Researcher: The target is the carbamoyl-phosphate synthase small subunit N-terminal domain-containing protein from Schaalia.

Target sequence: MSNDIAYLICDDGRIFTGRAWGAKGVRAGILSFDTRMTGYQAVLSAPEHADRLVVMTTPHIGNVGVNDEAPREGFTIAGLIAREPARRASNWRSTGDFNELLEAKGVIGIAGIDTRALTLHIRNHEGICGAIISGEALPAGAAQLTDEVRTQLSQILTAAMEEQH

Starting minibinder: DYDFRAERRSFRFLLRIAARYVERMPERNARRARRMLERIREYERTARDAAQLRRYRRFLYRFFRRIRRAYLREQQ

Modelled complex:
């Protein structure tokens, strides 16, 4: 449980707690809500998303193998943010397959996020940036969001924002 | 002042992202975008407090959305 924890920290100090999804690490980006998204594969491979941490409300993975292989010319989405993907009554396992796709493409993600609260926060803070932090990038004791952990997450965000291209 | 420095870091991060799109635009299409980008860099240099930077950051973000849209049209 604690080894799966992940955080999304916004540059105004707001922190959302979730679990690791896809690749693990730290990645900063522009927090975005994009209503024009039409599919998971398009999100991962579209060059327009290279600098965005994108909120997904309902990830659906139909035929994952159709055109999901390589990003076009090196633009990879900064990260993906989701709540809990809904399962169909037919036991559709799109979240698990999508997780493997994210790992294979090296896309950092976070799940278990209150995407409604996050979307409202983004709308009220146009241009807000943040970072997903998971895995070995997490500070010691990150299983609890103590004041020290909050400070360390803020420092990690700062370093990522200063170092990323 | 911590708030000012924090806001400046976020402003510079967004500015670097916007600059990447401008660099990749064809020269003919990029000239106006480069002038605006340079003007926005001057806003950062002359800003005196975090509130000013927040206002400039909203402008920068809207500019970024415009240049990203223009960049994506060139890819089609």
């Amino acid at each position: 449980m604690s080894n799966d924890i992940a955080y999304l920290i916004c540059d105004d100090g707001r922190i959302f707690t979730g679990r690791a999804w896809g690749a693990k690490g730290v990645r900063a980006g522009i927090l975005s809500f994009d209503t024009r998204m039409t599919g998971y594969q398009a999100v991962l491979s579209a060059p327009e998303h290279a600098d965005r941490l994108v909120v997904m409300t309902t990830p659906h993975i139909g035929n994952v193998g159709v055109n999901d292989e390589a990003p076009r010319e090196g633009f990879t989405i900064a990260g993906l943010i989701a709540r809990e993907p809904a399962r169909r009554a037919s036991n559709w396992r799109s979240t698990g397959d999508f997780n493997e796709l994210l790992e294979a493409k090296g896309v950092i993600g976070i799940a278990g996020i209150d995407t409604r609260a996050l979307t409202l926060h983004i709308r009220n803070h146009e241009g807000i940036c943040g970072a997903i932090i998971s895995g070995e990038a997490l500070p010691a004791g990150a299983a609890q969001l103590t004041d020290e952990v909050r400070t360390q997450l803020s420092q990690i965000l700062t370093a990522a924002m200063e170092e990323q291209h | 002042d911590y708030d000012f420095r924090a806001e400046r870091r976020s402003f510079r991060f967004l500015l670097r992202i916007a600059a990447r799109y401008v660099e990749r635009m064809p020269e003919r299409n990029a000239r106006r975008a480069r002038r605006m980008l340079e003007r926005i860099r001057e806003y950062e240099r002359t800003a005196r407090d975090a509130a000013q930077l927040r206002r400039y950051r909203r402008f920068l973000y809207r500019f970024f959305r415009r240049i990203r849209r223009a960049y994506l049209r060139e890819q089609q």

Modeller: All structures and binding effects here are computed estimates that experiments would have to confirm.

Researcher: The first variant changes the binder's phenylalanine 13 to leucine and arginine 68 to lysine. Phe13, in helix 1, rests on the target's Ala28, Gly29, Cys129 and Met161. Arg68, in helix 3, sits near the target's similarly charged Arg52.

Modeller: Predicted affinity falls sharply, and no reliable binding arrangement emerges. Leucine may be too small to replace the ring, though either edit could be responsible.

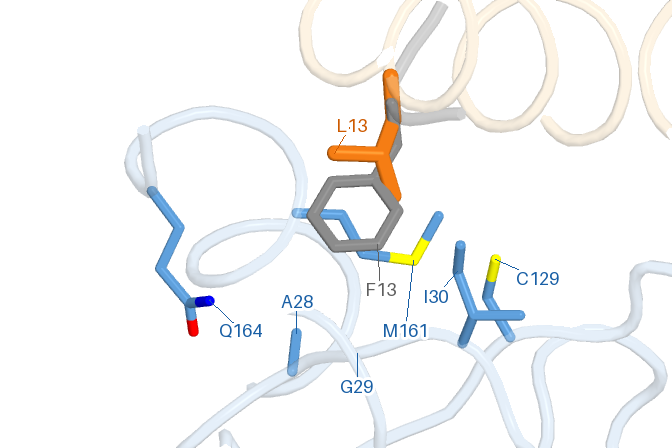
Phenylalanine 13 to leucine, overlaid on the earlier pose near Ala28, Gly29, Cys129 and Met161, with the old side chain gray, the new orange and target residues blue. Only one of the repeated predictions is pictured each time, with dashes for its possible hydrogen bonds; some don't hold up in repeat predictions, and the text doesn't count them.

Researcher: What about isoleucine 17 to leucine with tyrosine 61 to leucine? Ile17 lies against the target's Ile30 and Asp51, and Tyr61 against its Glu126 and Gly127.

Modeller: This is expected to hurt badly. The binder's placement is too uncertain to read contacts, but side-chain shape may matter, since leucine keeps neither isoleucine's branching nor tyrosine's flat ring.

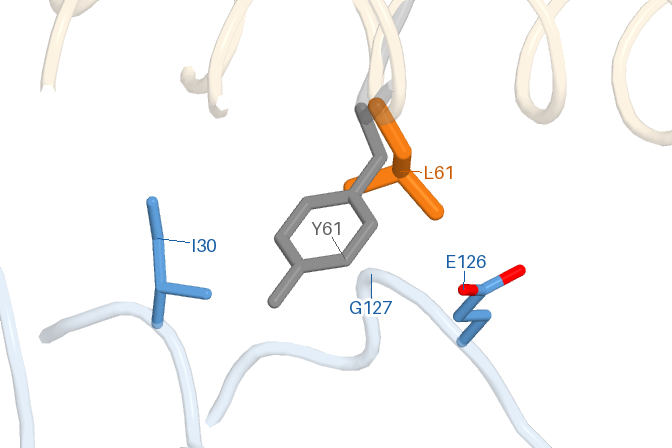
Tyrosine 61 to leucine, overlaid on the earlier pose beside target Ile30, Glu126 and Gly127.

Researcher: Next is phenylalanine 64 to glutamate with arginine 68 to lysine. Phe64 touches the target's Ile30, and Arg68 is near its Arg52.

Modeller: The pair is predicted to strengthen binding greatly and becomes the running best. Glu64 forms a salt bridge with the target's Arg52. Lys68 remains near that arginine but hydrogen-bonds to the backbone of target Glu48 and Ala50, while the binder's Tyr21 gains contact with target Phe75. The new acid plausibly offsets the crowded positive charges, though the edits aren't tested separately.

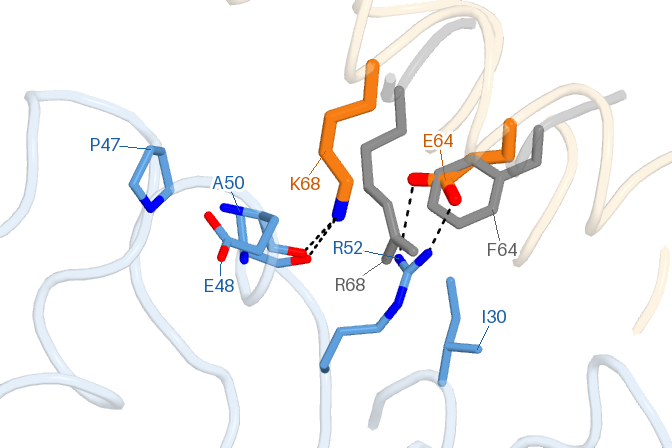
Arginine 68 to lysine and phenylalanine 64 to glutamate, with target Ile30, Glu48, Ala50 and Arg52.

Researcher: From there, take glutamate 64 to tyrosine and tyrosine 71 to methionine. Glu64 pairs with the target's Arg52, and Tyr71 leans on its Phe75.

Modeller: That comes out far behind in the prediction, and the binder sits differently. Tyr64 touches the target's Ile30 and hydrogen-bonds to its Gly127 backbone, while Met71 finds no lasting partner. Losing both the salt bridge and the aromatic contact probably outweighs these additions.

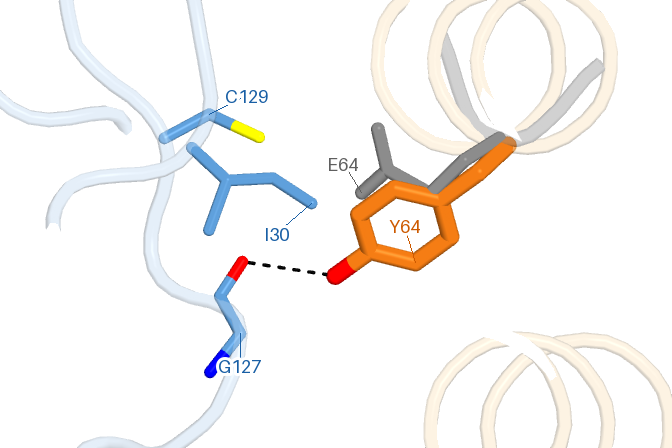
Glutamate 64 to tyrosine near target Ile30, Gly127 and Cys129, with the old binder overlaid on the new pose.

Researcher: And serine 10 to valine with leucine 72 to methionine? Ser10 hydrogen-bonds to the target's Asp11, and Leu72 contacts its Pro47 and Phe75.

Modeller: Predicted affinity is about level, so the running best stays. Val10 nestles against target Asp11, Cys129 and Met161, Met72 trades Phe75 for Glu48, and the binder's Tyr21 hydrogen-bonds to the target's Ala50 backbone. Gains and losses may cancel.

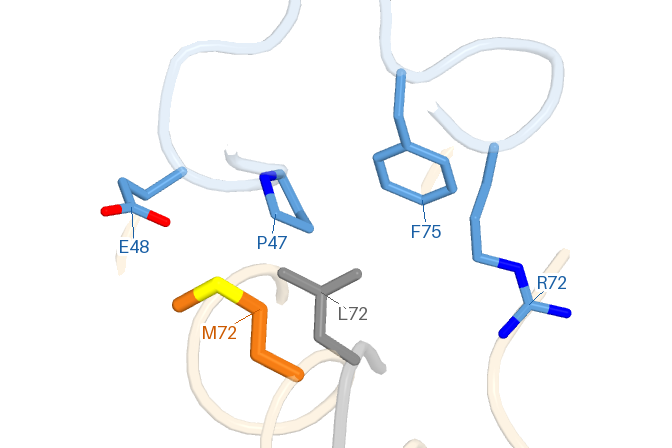
Leucine 72 to methionine, with target Pro47, Glu48 and Phe75.

Researcher: Consider glutamate 64 to tyrosine and lysine 68 to tyrosine. They currently engage the target's Arg52 and its Glu48 and Ala50 backbone, respectively.

Modeller: These edits are predicted to destabilize the complex. Both rings touch target Arg52, Tyr64 also meets Ile30, and Tyr68 hydrogen-bonds to the Pro47 and Glu48 backbone. The binder's Tyr21 leaves target Phe75. Packing around the arginine seems a poor substitute for pairing with its charge.

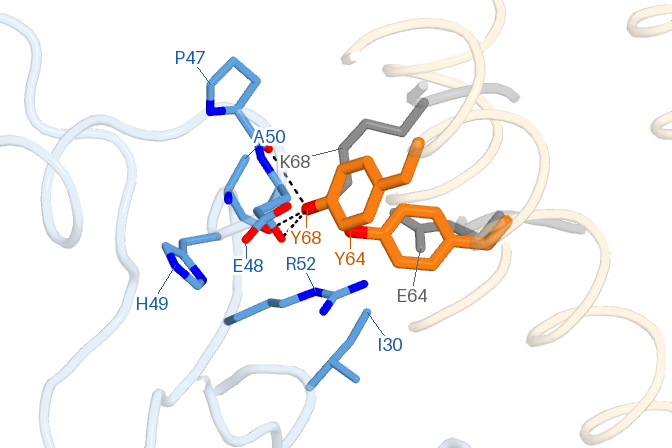
Lysine 68 to tyrosine and glutamate 64 to tyrosine, with target Ile30, Pro47, Glu48 and Arg52.

Researcher: How about arginine 16 to threonine and glutamate 64 to glutamine? Arg16 hydrogen-bonds to the target's Met161 backbone, and Glu64 bridges to its Arg52.

Modeller: Predicted affinity drops steeply. Thr16 rests on target His165 instead, and Gln64 only grazes Ile30 and Arg52, although the binder's Tyr61 now hydrogen-bonds to that arginine. Glutamine keeps glutamate's size, which suggests charge matters, but the lost Arg16 bond could also contribute.

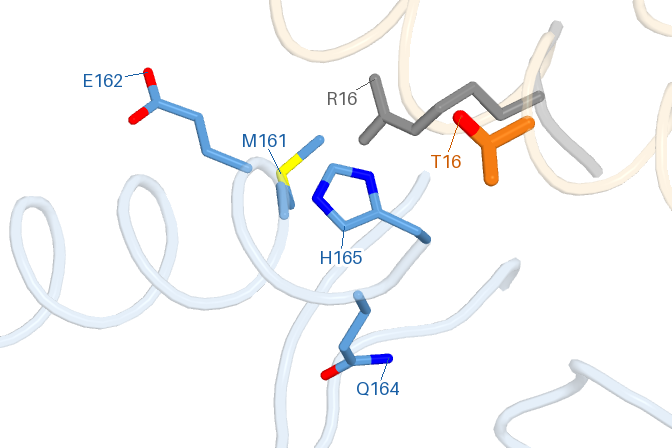
Arginine 16 to threonine, with target Met161, Glu162 and His165.

Researcher: Then isoleucine 17 to aspartate with arginine 20 to isoleucine. Ile17 contacts the target's Ile30 and Asp51, and Arg20 makes a salt bridge to that aspartate.

Modeller: This variant is predicted to weaken binding severely. Both new residues touch target His165, and Asp17 still meets Ile30. However, the target's Asp51 loses its positive partner and gains a negative neighbour, which probably repels it.

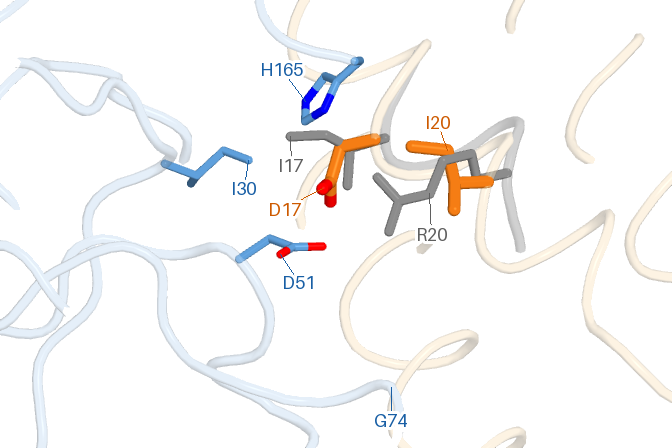
Isoleucine 17 to aspartate and arginine 20 to isoleucine, with target Ile30, Asp51 and His165.

Researcher: What of glutamate 64 to serine and tyrosine 71 to phenylalanine? Their current target partners are Arg52 and Phe75, respectively.

Modeller: A large loss of affinity is predicted. Neither replacement keeps a stable hold on the target. Serine is short and uncharged, so it cannot maintain the salt bridge; why the phenylalanine ring loses contact is unclear.

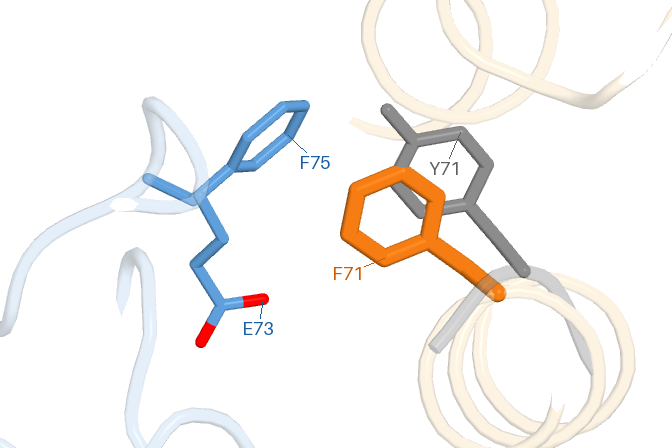
Tyrosine 71 to phenylalanine, with target Glu73 and Phe75.

Researcher: Now serine 10 to aspartate and arginine 20 to lysine. Ser10 bonds to the target's Asp11, and Arg20 pairs with its Asp51.

Modeller: The prediction hardly moves, and neither edit is kept. Lys20 preserves the salt bridge, touches target Phe75 and hydrogen-bonds to the Gly74 backbone, so either positive residue seems to serve. Asp10 sits beside the target's negative Asp11, perhaps offset by a new bond from the binder's Arg9 to that residue's backbone.

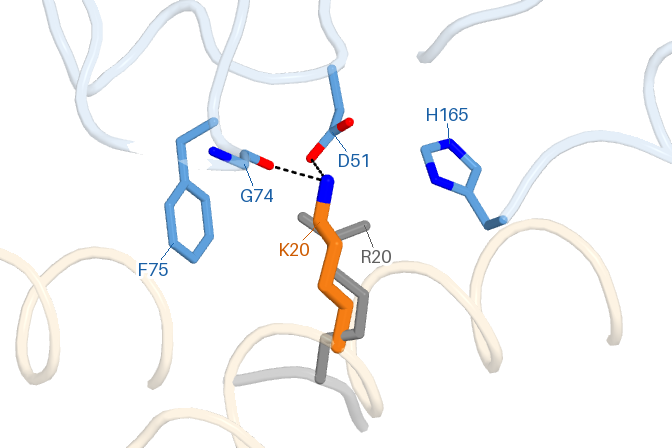
Arginine 20 to lysine, with target Asp51, Gly74 and Phe75.

Researcher: Take phenylalanine 13 to leucine with tyrosine 21 to arginine. Phe13 covers the target's Ala28, Gly29, Cys129 and Met161, and Tyr21 touches its Phe75.

Modeller: Together they are predicted to destabilize the complex substantially. Leu13 retains only Cys129 and Met161, and the binder's Arg9, Arg16 and Ile17 also lose contacts. Arg21 pairs with target Asp51 but approaches the positive Arg52. Both Leu13 variants fare poorly, suggesting this patch needs the ring's breadth, though neither isolates it.

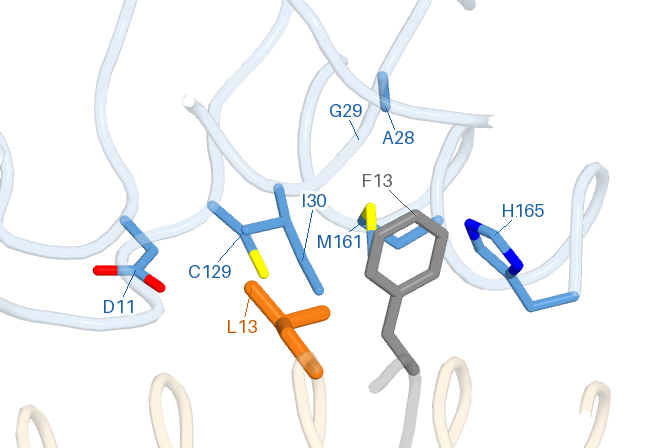
Phenylalanine 13 to leucine, with target Ala28, Gly29, Cys129 and Met161.

Researcher: What about arginine 9 to threonine and serine 10 to arginine? Arg9 lies along the target's Thr158 and Glu162, and Ser10 bonds to its Asp11.

Modeller: Predicted binding is essentially unchanged, leaving the running best in place. Thr9 hydrogen-bonds to target Glu162, Arg10 to the Asp11 backbone, and both touch Met161. This region appears to accept alternative polar contacts.

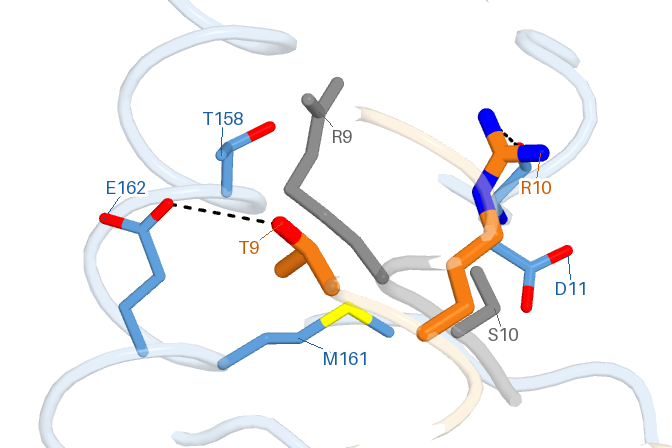
Arginine 9 to threonine and serine 10 to arginine, with target Asp11, Thr158, Met161 and Glu162.

Researcher: Next, leucine 14 to isoleucine and leucine 72 to isoleucine. Leu14 meets the target's Ile30, and Leu72 its Pro47 and Phe75.

Modeller: This comes out ahead in the prediction and becomes the running best. Both keep their partners, and Ile14 also reaches target Cys129. The different branching may fit these nonpolar surfaces more snugly, but the contacts don't show which edit matters.

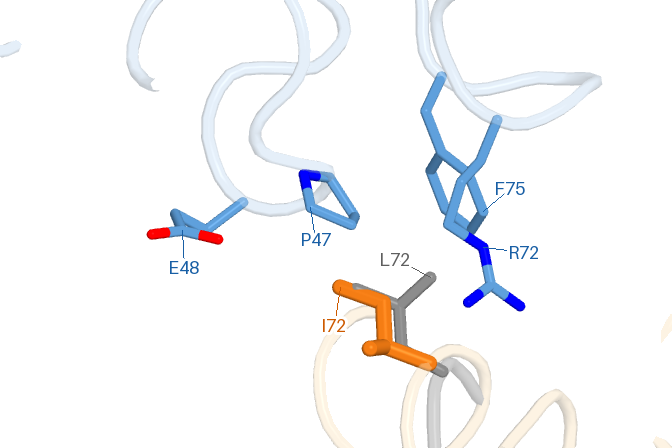
Leucine 72 to isoleucine, with target Pro47, Glu48 and Phe75.

Researcher: On that design, consider alanine 6 to methionine and tyrosine 61 to phenylalanine. Ala6 has no consistent partner, while Tyr61 lies on the target's Ile30, Glu126 and Gly127.

Modeller: They are expected to make little difference and aren't kept. Met6 reaches target Asp11 and Thr158, with small contact gains and losses elsewhere. Phe61 holds the same partners, suggesting the hydroxyl is dispensable.

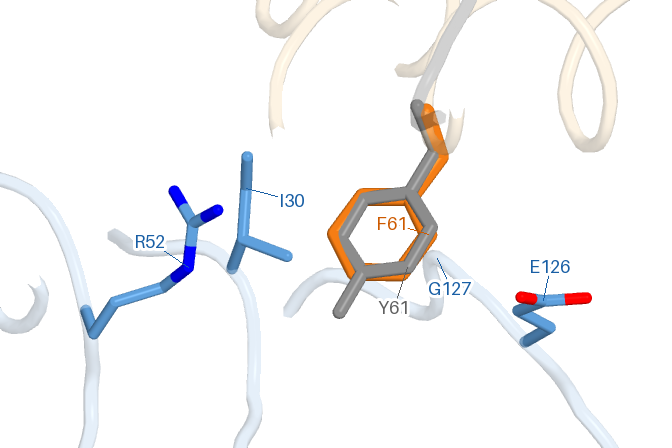
Tyrosine 61 to phenylalanine, with target Ile30, Glu126 and Gly127.

Researcher: And alanine 6 to methionine with serine 10 to glycine? Ala6 lacks regular contact, and Ser10 bonds to the target's Asp11.

Modeller: Predicted affinity holds steady, as does the running best. Met6 touches target Asp11, while Gly10 merely brushes Asp11, Cys129 and Met161. Given the other replacements, serine's hydrogen bond looks optional.

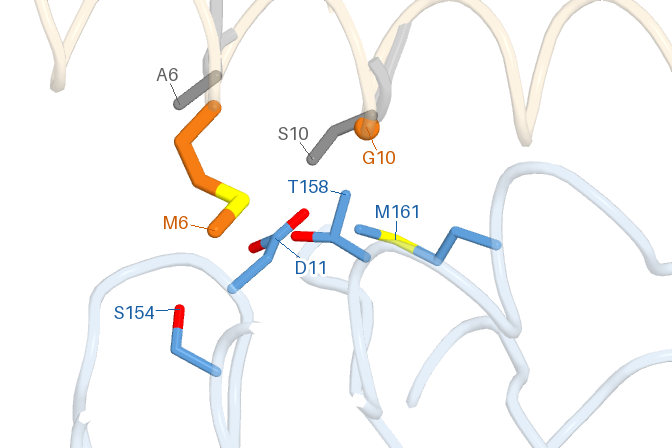
Serine 10 to glycine and alanine 6 to methionine, with target Asp11, Thr158 and Met161.

Researcher: What about arginine 62 to histidine and glutamate 64 to lysine? They form salt bridges with the target's Glu126 and Arg52, respectively.

Modeller: This is expected to hurt greatly, and no dependable pose results. Histidine is shorter and mostly neutral, and lysine would face a like charge, so both bridges are probably lost.

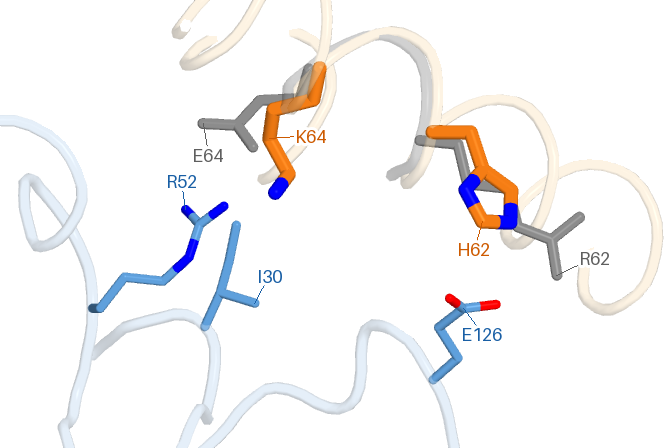
Glutamate 64 to lysine and arginine 62 to histidine, overlaid on the earlier pose near target Ile30, Arg52 and Glu126.

Researcher: Which design is best overall?

Modeller: The one carrying leucine 14 to isoleucine, phenylalanine 64 to glutamate, arginine 68 to lysine and leucine 72 to isoleucine. It comes out far ahead of the start in the prediction, with a confidently modelled interface.

Final sequence: DYDFRAERRSFRFILRIAARYVERMPERNARRARRMLERIREYERTARDAAQLRRYRRFLYRFERRIKRAYIREQQ

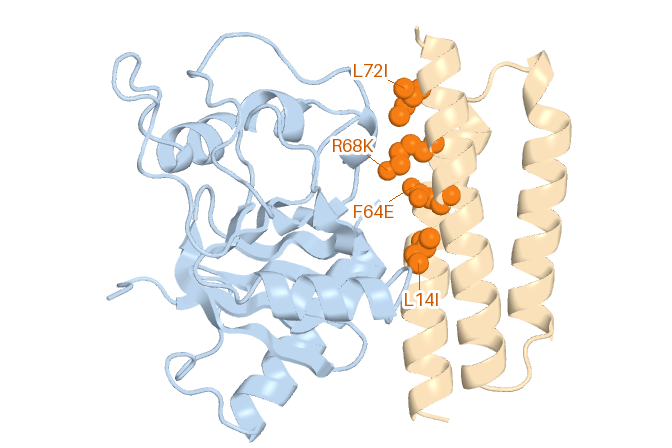
The final complex, with the target pale blue, the binder pale orange and side chains differing from the start as orange spheres.

Researcher: What does this target want from a binder?

Modeller: The predictions favor a nonpolar centre bordered by complementary charges, though every inference rests on paired edits. The binder's Phe13, Ile14, Ile17 and an aromatic ring at 61 cover the target's surface around Ile30 and Cys129. Tyr71 and Ile72 meet its Phe75.

The most consistent preference is glutamate at binder position 64, facing target Arg52, with Lys68 bonding to nearby backbone. The favored designs also keep a positive residue at 20 for target Asp51, Arg62 for Glu126, Arg57 for Asp11, and Arg16 for the Met161 backbone. Binder positions 6, 9 and 10 look tolerant.

The predictions disfavor variants that remove the acid at 64, shrink the rings at 13 or 61 to leucine, or confront the target's Asp51 with a negative charge.